A binder for this site on the antibiotic biosynthesis monooxygenase of Mycolicibacterium bacteremicum faces a problem of mixed chemistry. A helix carrying both charges and small alanines lies near a proline-rich loop and a strand with long basic side chains. Nonpolar surface has to be covered without leaving polar groups buried and unpartnered.

Target sequence: MSVTVLLELRFQPDAVDRAREVMGRALTDTRAFAGNVVTDVLIDEDDETHWIIYEVWESVDHDEAYRAFRAGEGKLTDLPPLLAAPPNKTRYTTSDV

Starting nanobody: QVQLQESGGGLVQPGGSLRLSCTASESIFSLNYMGWYRQISGKERELVARIWLFFGFLDYSDSVKGRFTITRDNTKNTVYLQMNSLKRGDTAVYYCNAQRFRGGGNEEIWGQGTQVTVSS

Modelled complex:
Amino acid sequence: MSVTVLLELRFQPDAVDRAREVMGRALTDTRAFAGNVVTDVLIDEDDETHWIIYEVWESVDHDEAYRAFRAGEGKLTDLPPLLAAPPNKTRYTTSDV
Amino acid sequence: QVQLQESGGGLVQPGGSLRLSCTASESIFSLNYMGWYRQISGKERELVARIWLFFGFLDYSDSVKGRFTITRDNTKNTVYLQMNSLKRGDTAVYYCNAQRFRGGGNEEIWGQGTQVTVSS
Repeated sequence: MSVTVLLELRFQPDAVDRAREVMGRALTDTRAFAGNVVTDVLIDEDDETHWIIYEVWESVDHDEAYRAFRAGEGKLTDLPPLLAAPPNKTRYTTSDV
Repeated sequence: QVQLQESGGGLVQPGGSLRLSCTASESIFSLNYMGWYRQISGKERELVARIWLFFGFLDYSDSVKGRFTITRDNTKNTVYLQMNSLKRGDTAVYYCNAQRFRGGGNEEIWGQGTQVTVSS
């Protein structure tokens, strides 16, 4: 069963240009990762430091395998210094309604 | 239901060390964070250390910075709290805590607690 992940990121005010660079490279890997159906970057119209990464995965297992990759080989050491707060993740099932 | 199993508490002399373990009954990658709170007798439960699943953000209370280290073993769904240079003021019940993913709001999960006593 596919799942949708919303990953909320809040960047420091002076980090947005760097965030675009770092995230651009990181999300290339995300979009190529087994089971990624779509990954979109949504930026708050009123606040360019506030992003939602919209991800659809084929299953919970695919999502968790991707997270394990980012905890190890795919670790993004350049990203945490740019964040103003820890990311917030929520996960939903996808419906055909 | 996610359950948290703590171990590693006990009696230790001032200046000594202990390592606490907490194992989740489900994949650690289903959690936003895992960590430790403590309750000193007569006081409110307070954050000790927390490790966020994503990007490895760490929170430490000021009273333990430099003495305690939180780490994780993803293959065992376990977090560890290495407590060095223990002081009598660290005597407390230590509770493992985690936050599980939920759509409309995330769920807080607590262990049963383990006693740490620092005394000579």

Residues are numbered sequentially along each chain, not by an antibody scheme. All structures here were computed, and every outcome is a judgment from the modelled interface rather than a measurement.

At the start, the binder's F29 in CDR1 lay against the target's helix at E64, R67, A68 and A71. Its CDR2 aromatics W52, F54, F55 and F57 gathered around the target's L79 to K89, while N32 and CDR3 reached the strand at K89 and Y92.

## Trial 1: Two CDR2 aromatics

W52->S/F55->V ranked far lower than the starting design. The binder's W52 had rested on the target's P86, and F55 on its L79, P80, L83 and P87. The variant could not be placed reliably. Aromatic faces suit proline rings, so lost coverage is a plausible cause, though the pair did not show which replacement mattered.

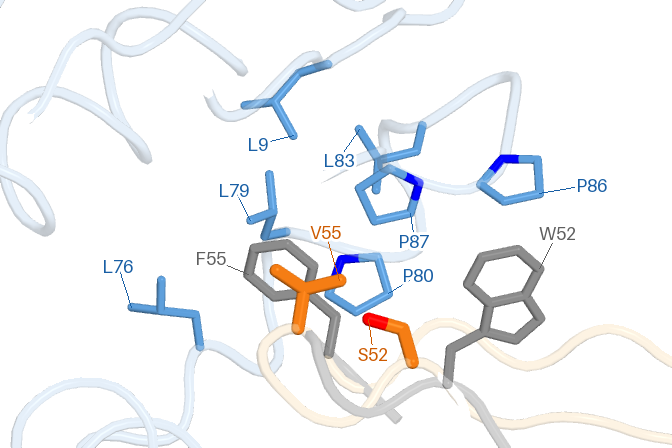
W52->S/F55->V near the target's P80, L83, P86 and P87, with old side chains gray, new ones orange and target residues blue. The close-ups each come from a single predicted structure, whose polar contacts are dashed; the text goes by what most predictions agree on, which may be fewer bonds.

## Trial 2: Beside the target's K89

N32->I/F101->M was predicted to be very harmful. The binder's N32 had hydrogen-bonded to the backbone of the target's K89, and F101 had leaned on the same lysine. No dependable complex emerged. Isoleucine's side chain cannot form that bond, which may account for part of the loss.

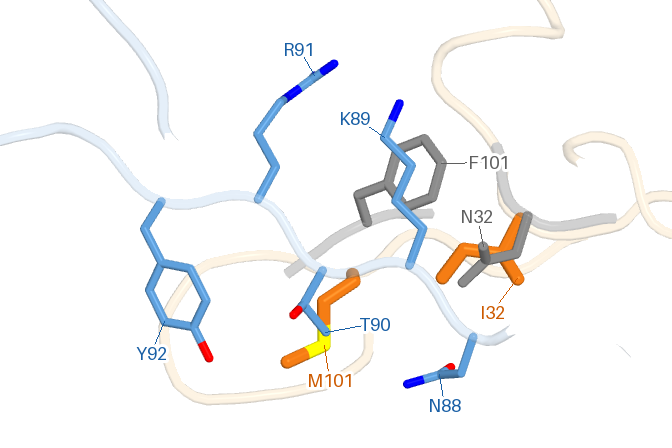
N32->I/F101->M laid onto the earlier pose, beside the target's N88 to Y92.

## Trial 3: An arginine in CDR3

R100->Q was expected to help, and the variant became the current lead. Neither residue touched the target consistently, and the binder's N32 lost its bond to the target's K89, so contacts did not explain the gain. Less positive charge might suit a basic strand.

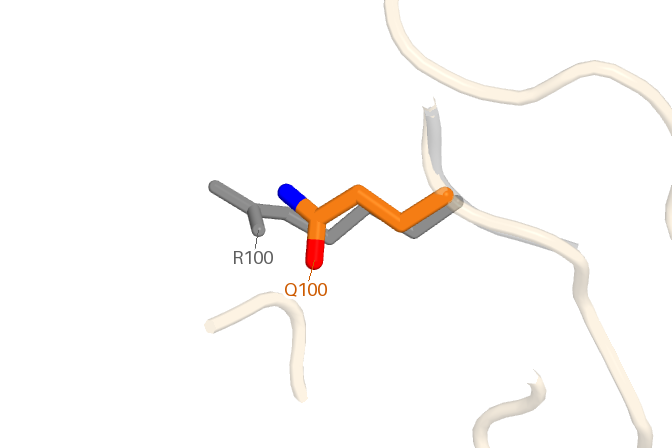
R100->Q, with no target residue close enough to draw.

## Trial 4: A serine in CDR1

S30->W ranked far below the current lead. The binder's serine had only grazed the target's E64 and R91, and with tryptophan the binding mode became uncertain. A bulky ring probably fitted poorly beside these charged residues.

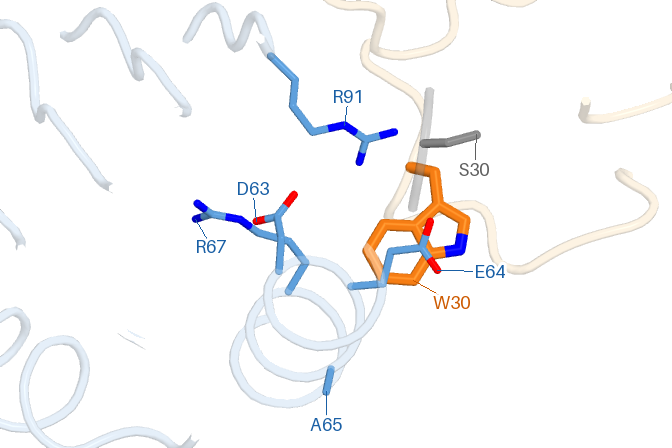
S30->W near the target's E64, R67 and R91.

## Trial 5: CDR3 along the strand

G103->R/N106->Y was expected to hurt badly. The binder's G103 had shared a main-chain hydrogen bond with the target's R91, and N106 had bonded to the target's K89 backbone. The model found no convincing arrangement for the variant. Either larger side chain could have disturbed this close approach.

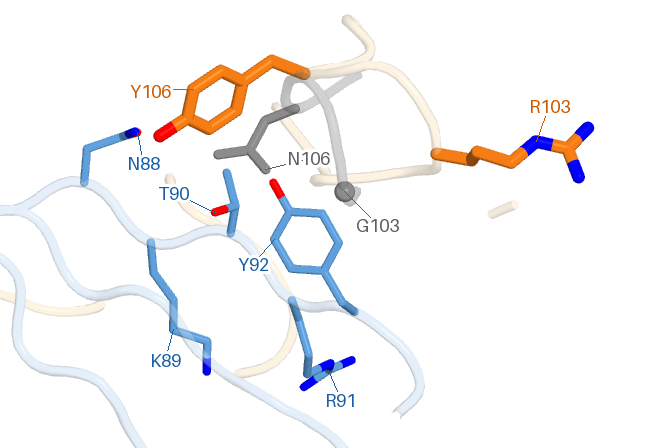
G103->R/N106->Y laid onto the earlier pose, along the target's N88 to Y92.

## Trial 6: Positions 101 and 104

F101->K/G104->S ranked higher and was carried forward. Where the binder's F101 had touched the target's K89 and R91, K101 lay against T90 and paired its backbone with that of R91. S104 gave up glycine's bond to the target's Y92.

The binder's F29 and N32 both gained bonds to the target's K89 backbone, and N32 settled against that residue, while bonds from N32 to the target's N88 and from N106 to K89 disappeared. Better backbone pairing may explain the gain, but neither replacement could be credited alone.

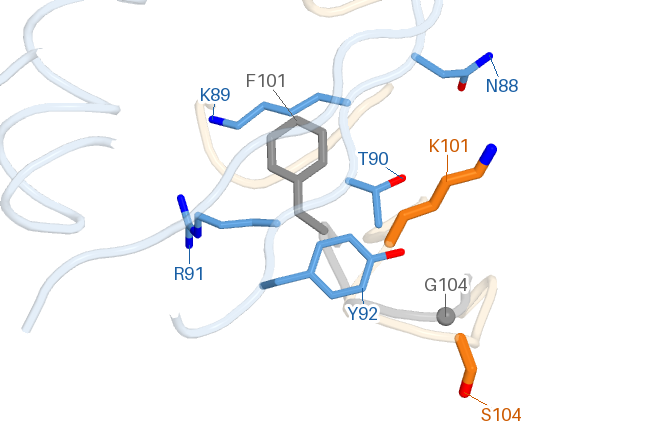
F101->K/G104->S beside the target's N88 to Y92.

## Trial 7: Positions 29 and 102

F29->W/R102->N was predicted to be strongly harmful. The binder's W29 kept phenylalanine's helix contacts and backbone bond, and S27 gained a bond to the target's E64. Position 102 merely brushed the strand before and after. However, the binder's K101 and G103 both lost their main-chain bonds to the target's R91, suggesting that one or both replacements had loosened the pairing.

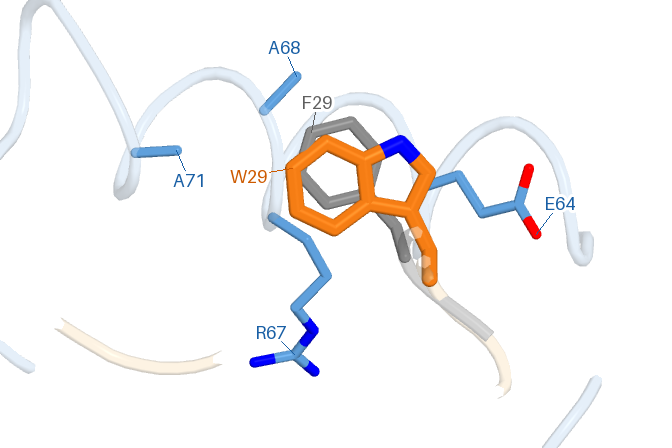
F29->W against the target's E64, R67, A68 and A71.

## Trial 8: Two CDR1 contacts

With F29->Y/N32->D, the design ranked far lower. The binder's F29 had covered the helix and N32 had touched the target's N88 and K89, but the variant had no trustworthy placement. Tyrosine adds a hydroxyl that may lack a partner, and aspartate cannot donate a hydrogen bond as asparagine does. Either could have been responsible.

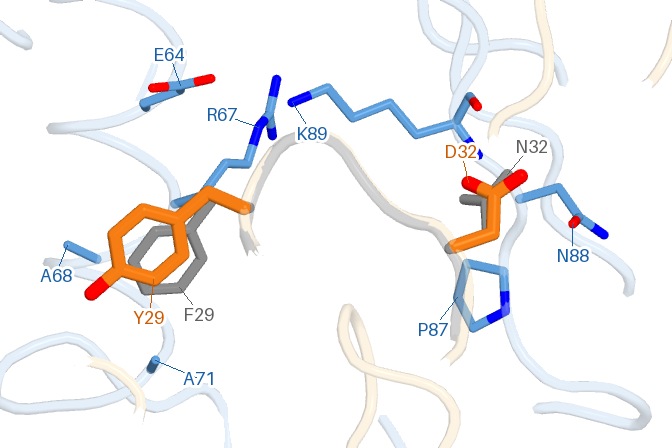
F29->Y/N32->D laid onto the earlier pose, near the target's R67, A68, N88 and K89.

## Trial 9: Helix and strand together

F29->I/G103->Y was expected to hurt severely. It removed the binder's ring from the target's helix and added one where G103 had bonded to the target's R91. The modelled complex became unreliable, perhaps through lost coverage, crowding or both.

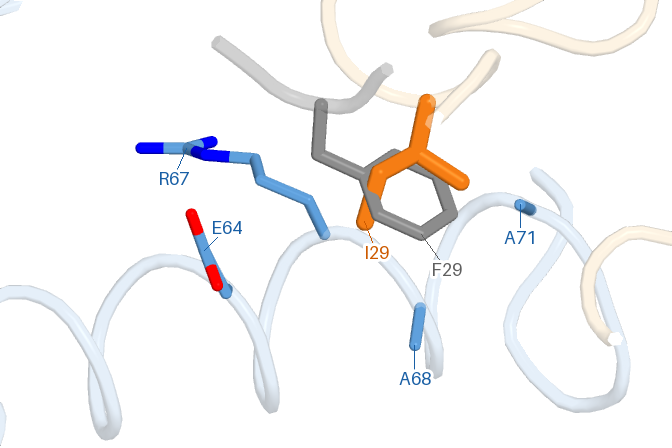
F29->I beside the target's E64, R67, A68 and A71.

## Trial 10: A leucine in CDR2

L53->I was predicted to be harmless but no improvement, so the current lead stayed. The binder's leucine had just reached the target's K89, whereas isoleucine made no lasting contact. The binder's F54 traded the target's L7 and P87 for R67, F55 left the target's L83, and R102 approached the like-charged target R91. These shifts apparently mattered little overall.

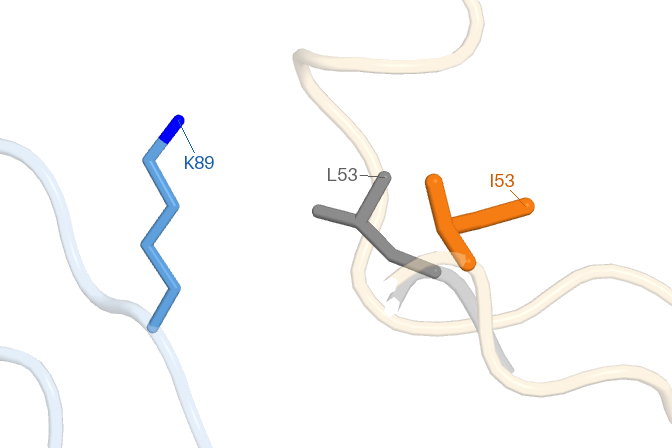
L53->I near the target's K89.

## Trial 11: Two phenylalanines

F29->I/F54->I ranked much lower. The binder's I29 still touched the target's E64, R67 and A68, but lost A71 and the K89 backbone bond. I54 retained the target's P87 and K89 but no longer reached L7. The binder's S30 gained bonds to the target's E64 and R91, while R102 drew near that arginine. The new bonds apparently could not offset the shorter reach of the branched side chains.

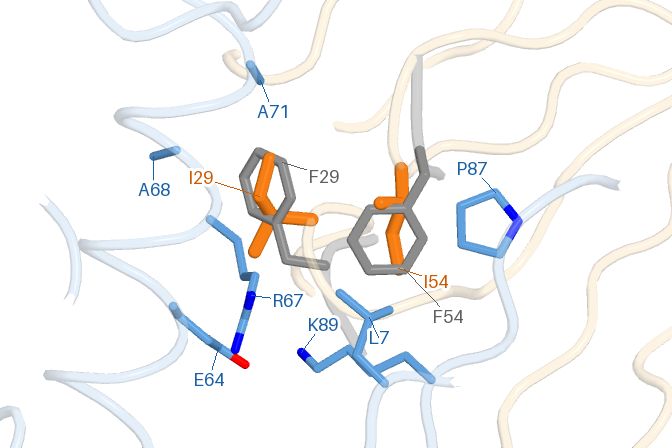
F29->I/F54->I among the target's L7, R67, A71, P87 and K89.

## Trial 12: Over the proline-rich loop

F57->V was predicted to be very harmful on its own. The binder's ring had spanned the target's P80, L83, P86 and P87, and valine left the docking uncertain. It was probably too small to cover this nonpolar patch.

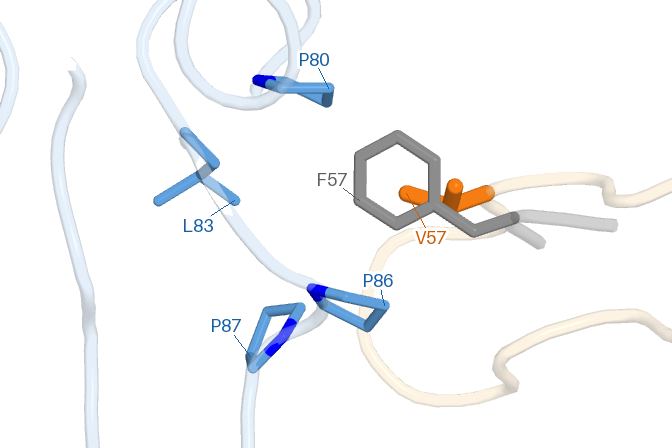
F57->V beside the target's P80, L83, P86 and P87.

## Trial 13: A charge at position 29

F29->E ranked far beneath the current lead. The binder's phenylalanine had covered the target's A68, A71, E64 and R67, and glutamate yielded no credible complex. Although it might have paired with R67, the likely costs were burying a charge against alanines and approaching E64.

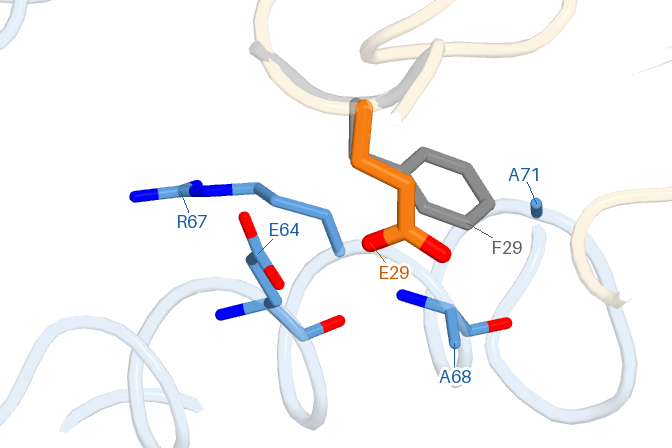
F29->E near the target's E64, R67, A68 and A71.

## Trial 14: Position 103 alone

G103->L was expected to hurt greatly. The binder's glycine had paired with the target's R91 backbone, and leucine left the model unsure of the fit. Glycine's lack of a side chain, or the backbone angles it allows, was probably important here.

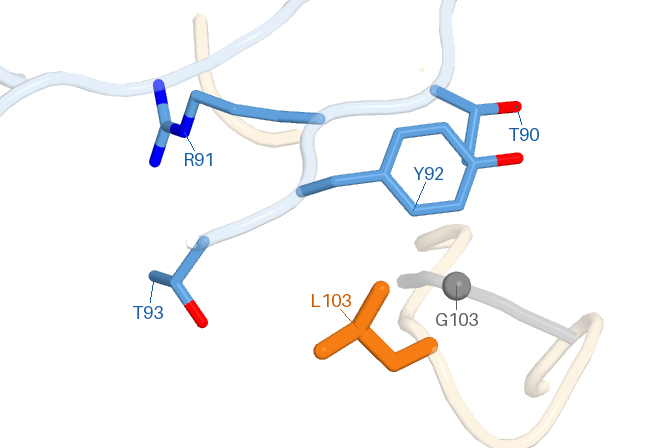
G103->L beside the target's T90, R91 and Y92.

## Trial 15: Positions 53 and 55

L53->I/F55->A ranked higher and became the current lead. The binder's I53 again lost its slight touch on the target's K89, and A55 kept only P87 from phenylalanine's broad patch. The binder's F54 exchanged the target's L7 for R67, F57 left the target's P87, and R102 neared the target's R91.

Because L53->I alone had been neutral, F55->A probably supplied the gain, at least alongside isoleucine, though the shrinking contacts did not explain why. The dispensable ring also cast suspicion on W52->S in trial 1, without clearing valine.

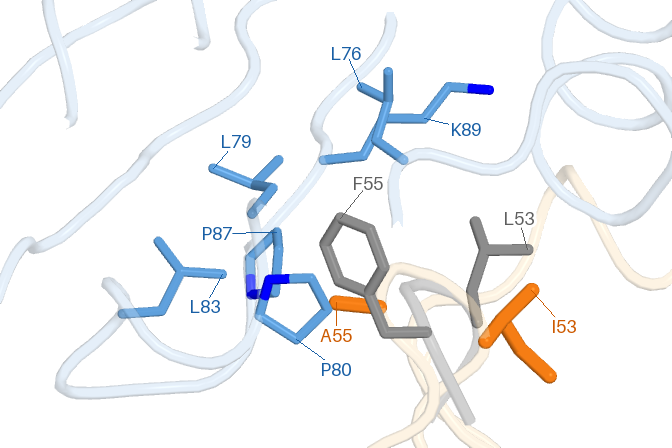
L53->I/F55->A near the target's L79, P80, L83, P87 and K89.

## Trial 16: Positions 29 and 103

F29->L/G103->R was predicted to be highly harmful. In the current lead, the binder's F29 covered the target's R67, A68 and A71, while G103 only skimmed its T90 to Y92. The variant could not be positioned with confidence. Both positions had fared badly before, so either might have been responsible.

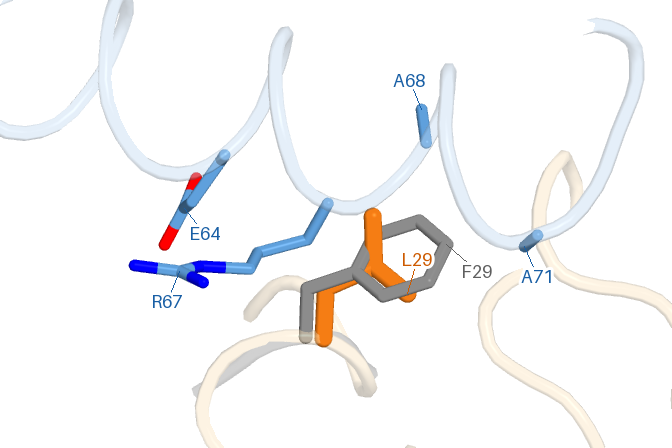
F29->L laid onto the earlier pose, near the target's R67, A68 and A71.

## Trial 17: A glutamate in CDR3

E107->Y was expected to help and was kept. Neither side chain made persistent contact with the target, so the interface offered no direct explanation. An effect on the binder's loop shape was possible.

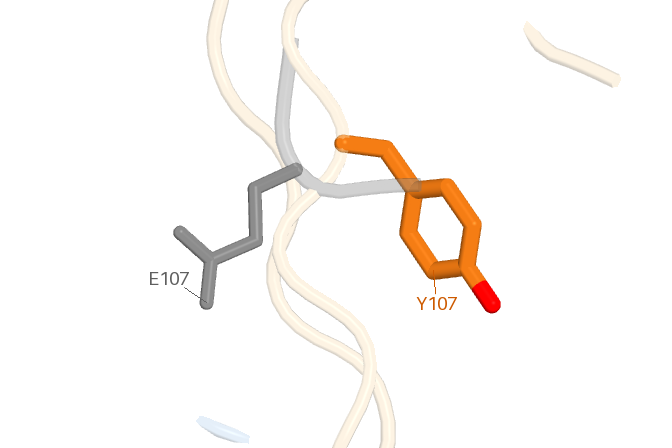
E107->Y, with no target residue near enough to show.

## What the predictions favor

The best design carried L53->I/F55->A/R100->Q/F101->K/G104->S/E107->Y. It ranked far higher than the start, with a confidently modelled interface.

Final nanobody: QVQLQESGGGLVQPGGSLRLSCTASESIFSLNYMGWYRQISGKERELVARIWIFAGFLDYSDSVKGRFTITRDNTKNTVYLQMNSLKRGDTAVYYCNAQQKRGSGNYEIWGQGTQVTVSS

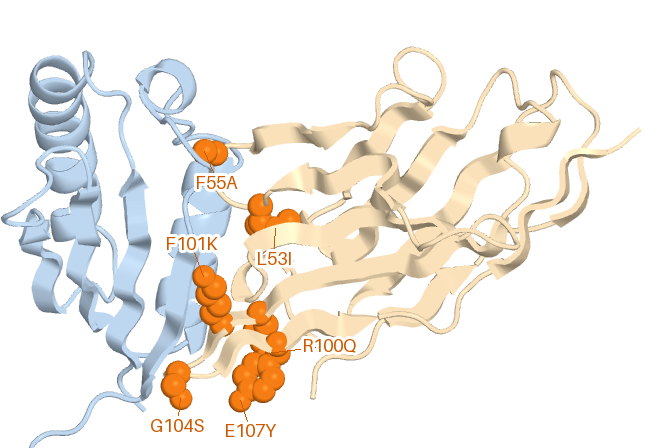
The final complex, with the target pale blue, the binder pale orange and side chains differing from the start as orange spheres.

The predictions favored phenylalanine at binder position 29, against the target's R67, A68 and A71, and at 57, over its L83, A85 and P86. They also supported keeping the binder's W52 on the target's P86 and F54 against R67, P87 and K89, although those two were only replaced in pairs. At binder position 55, alanine sufficed.

Along the target's strand, the favored chemistry was hydrogen bonding. The binder's N32 bonded to the target's N88 and K89 backbone, K101 bonded to N88, and the backbones of K101 and G103 paired with R91. The predictions argued against bulk at binder positions 30 and 103, a small side chain at 57, and replacing F29, especially with a negative charge.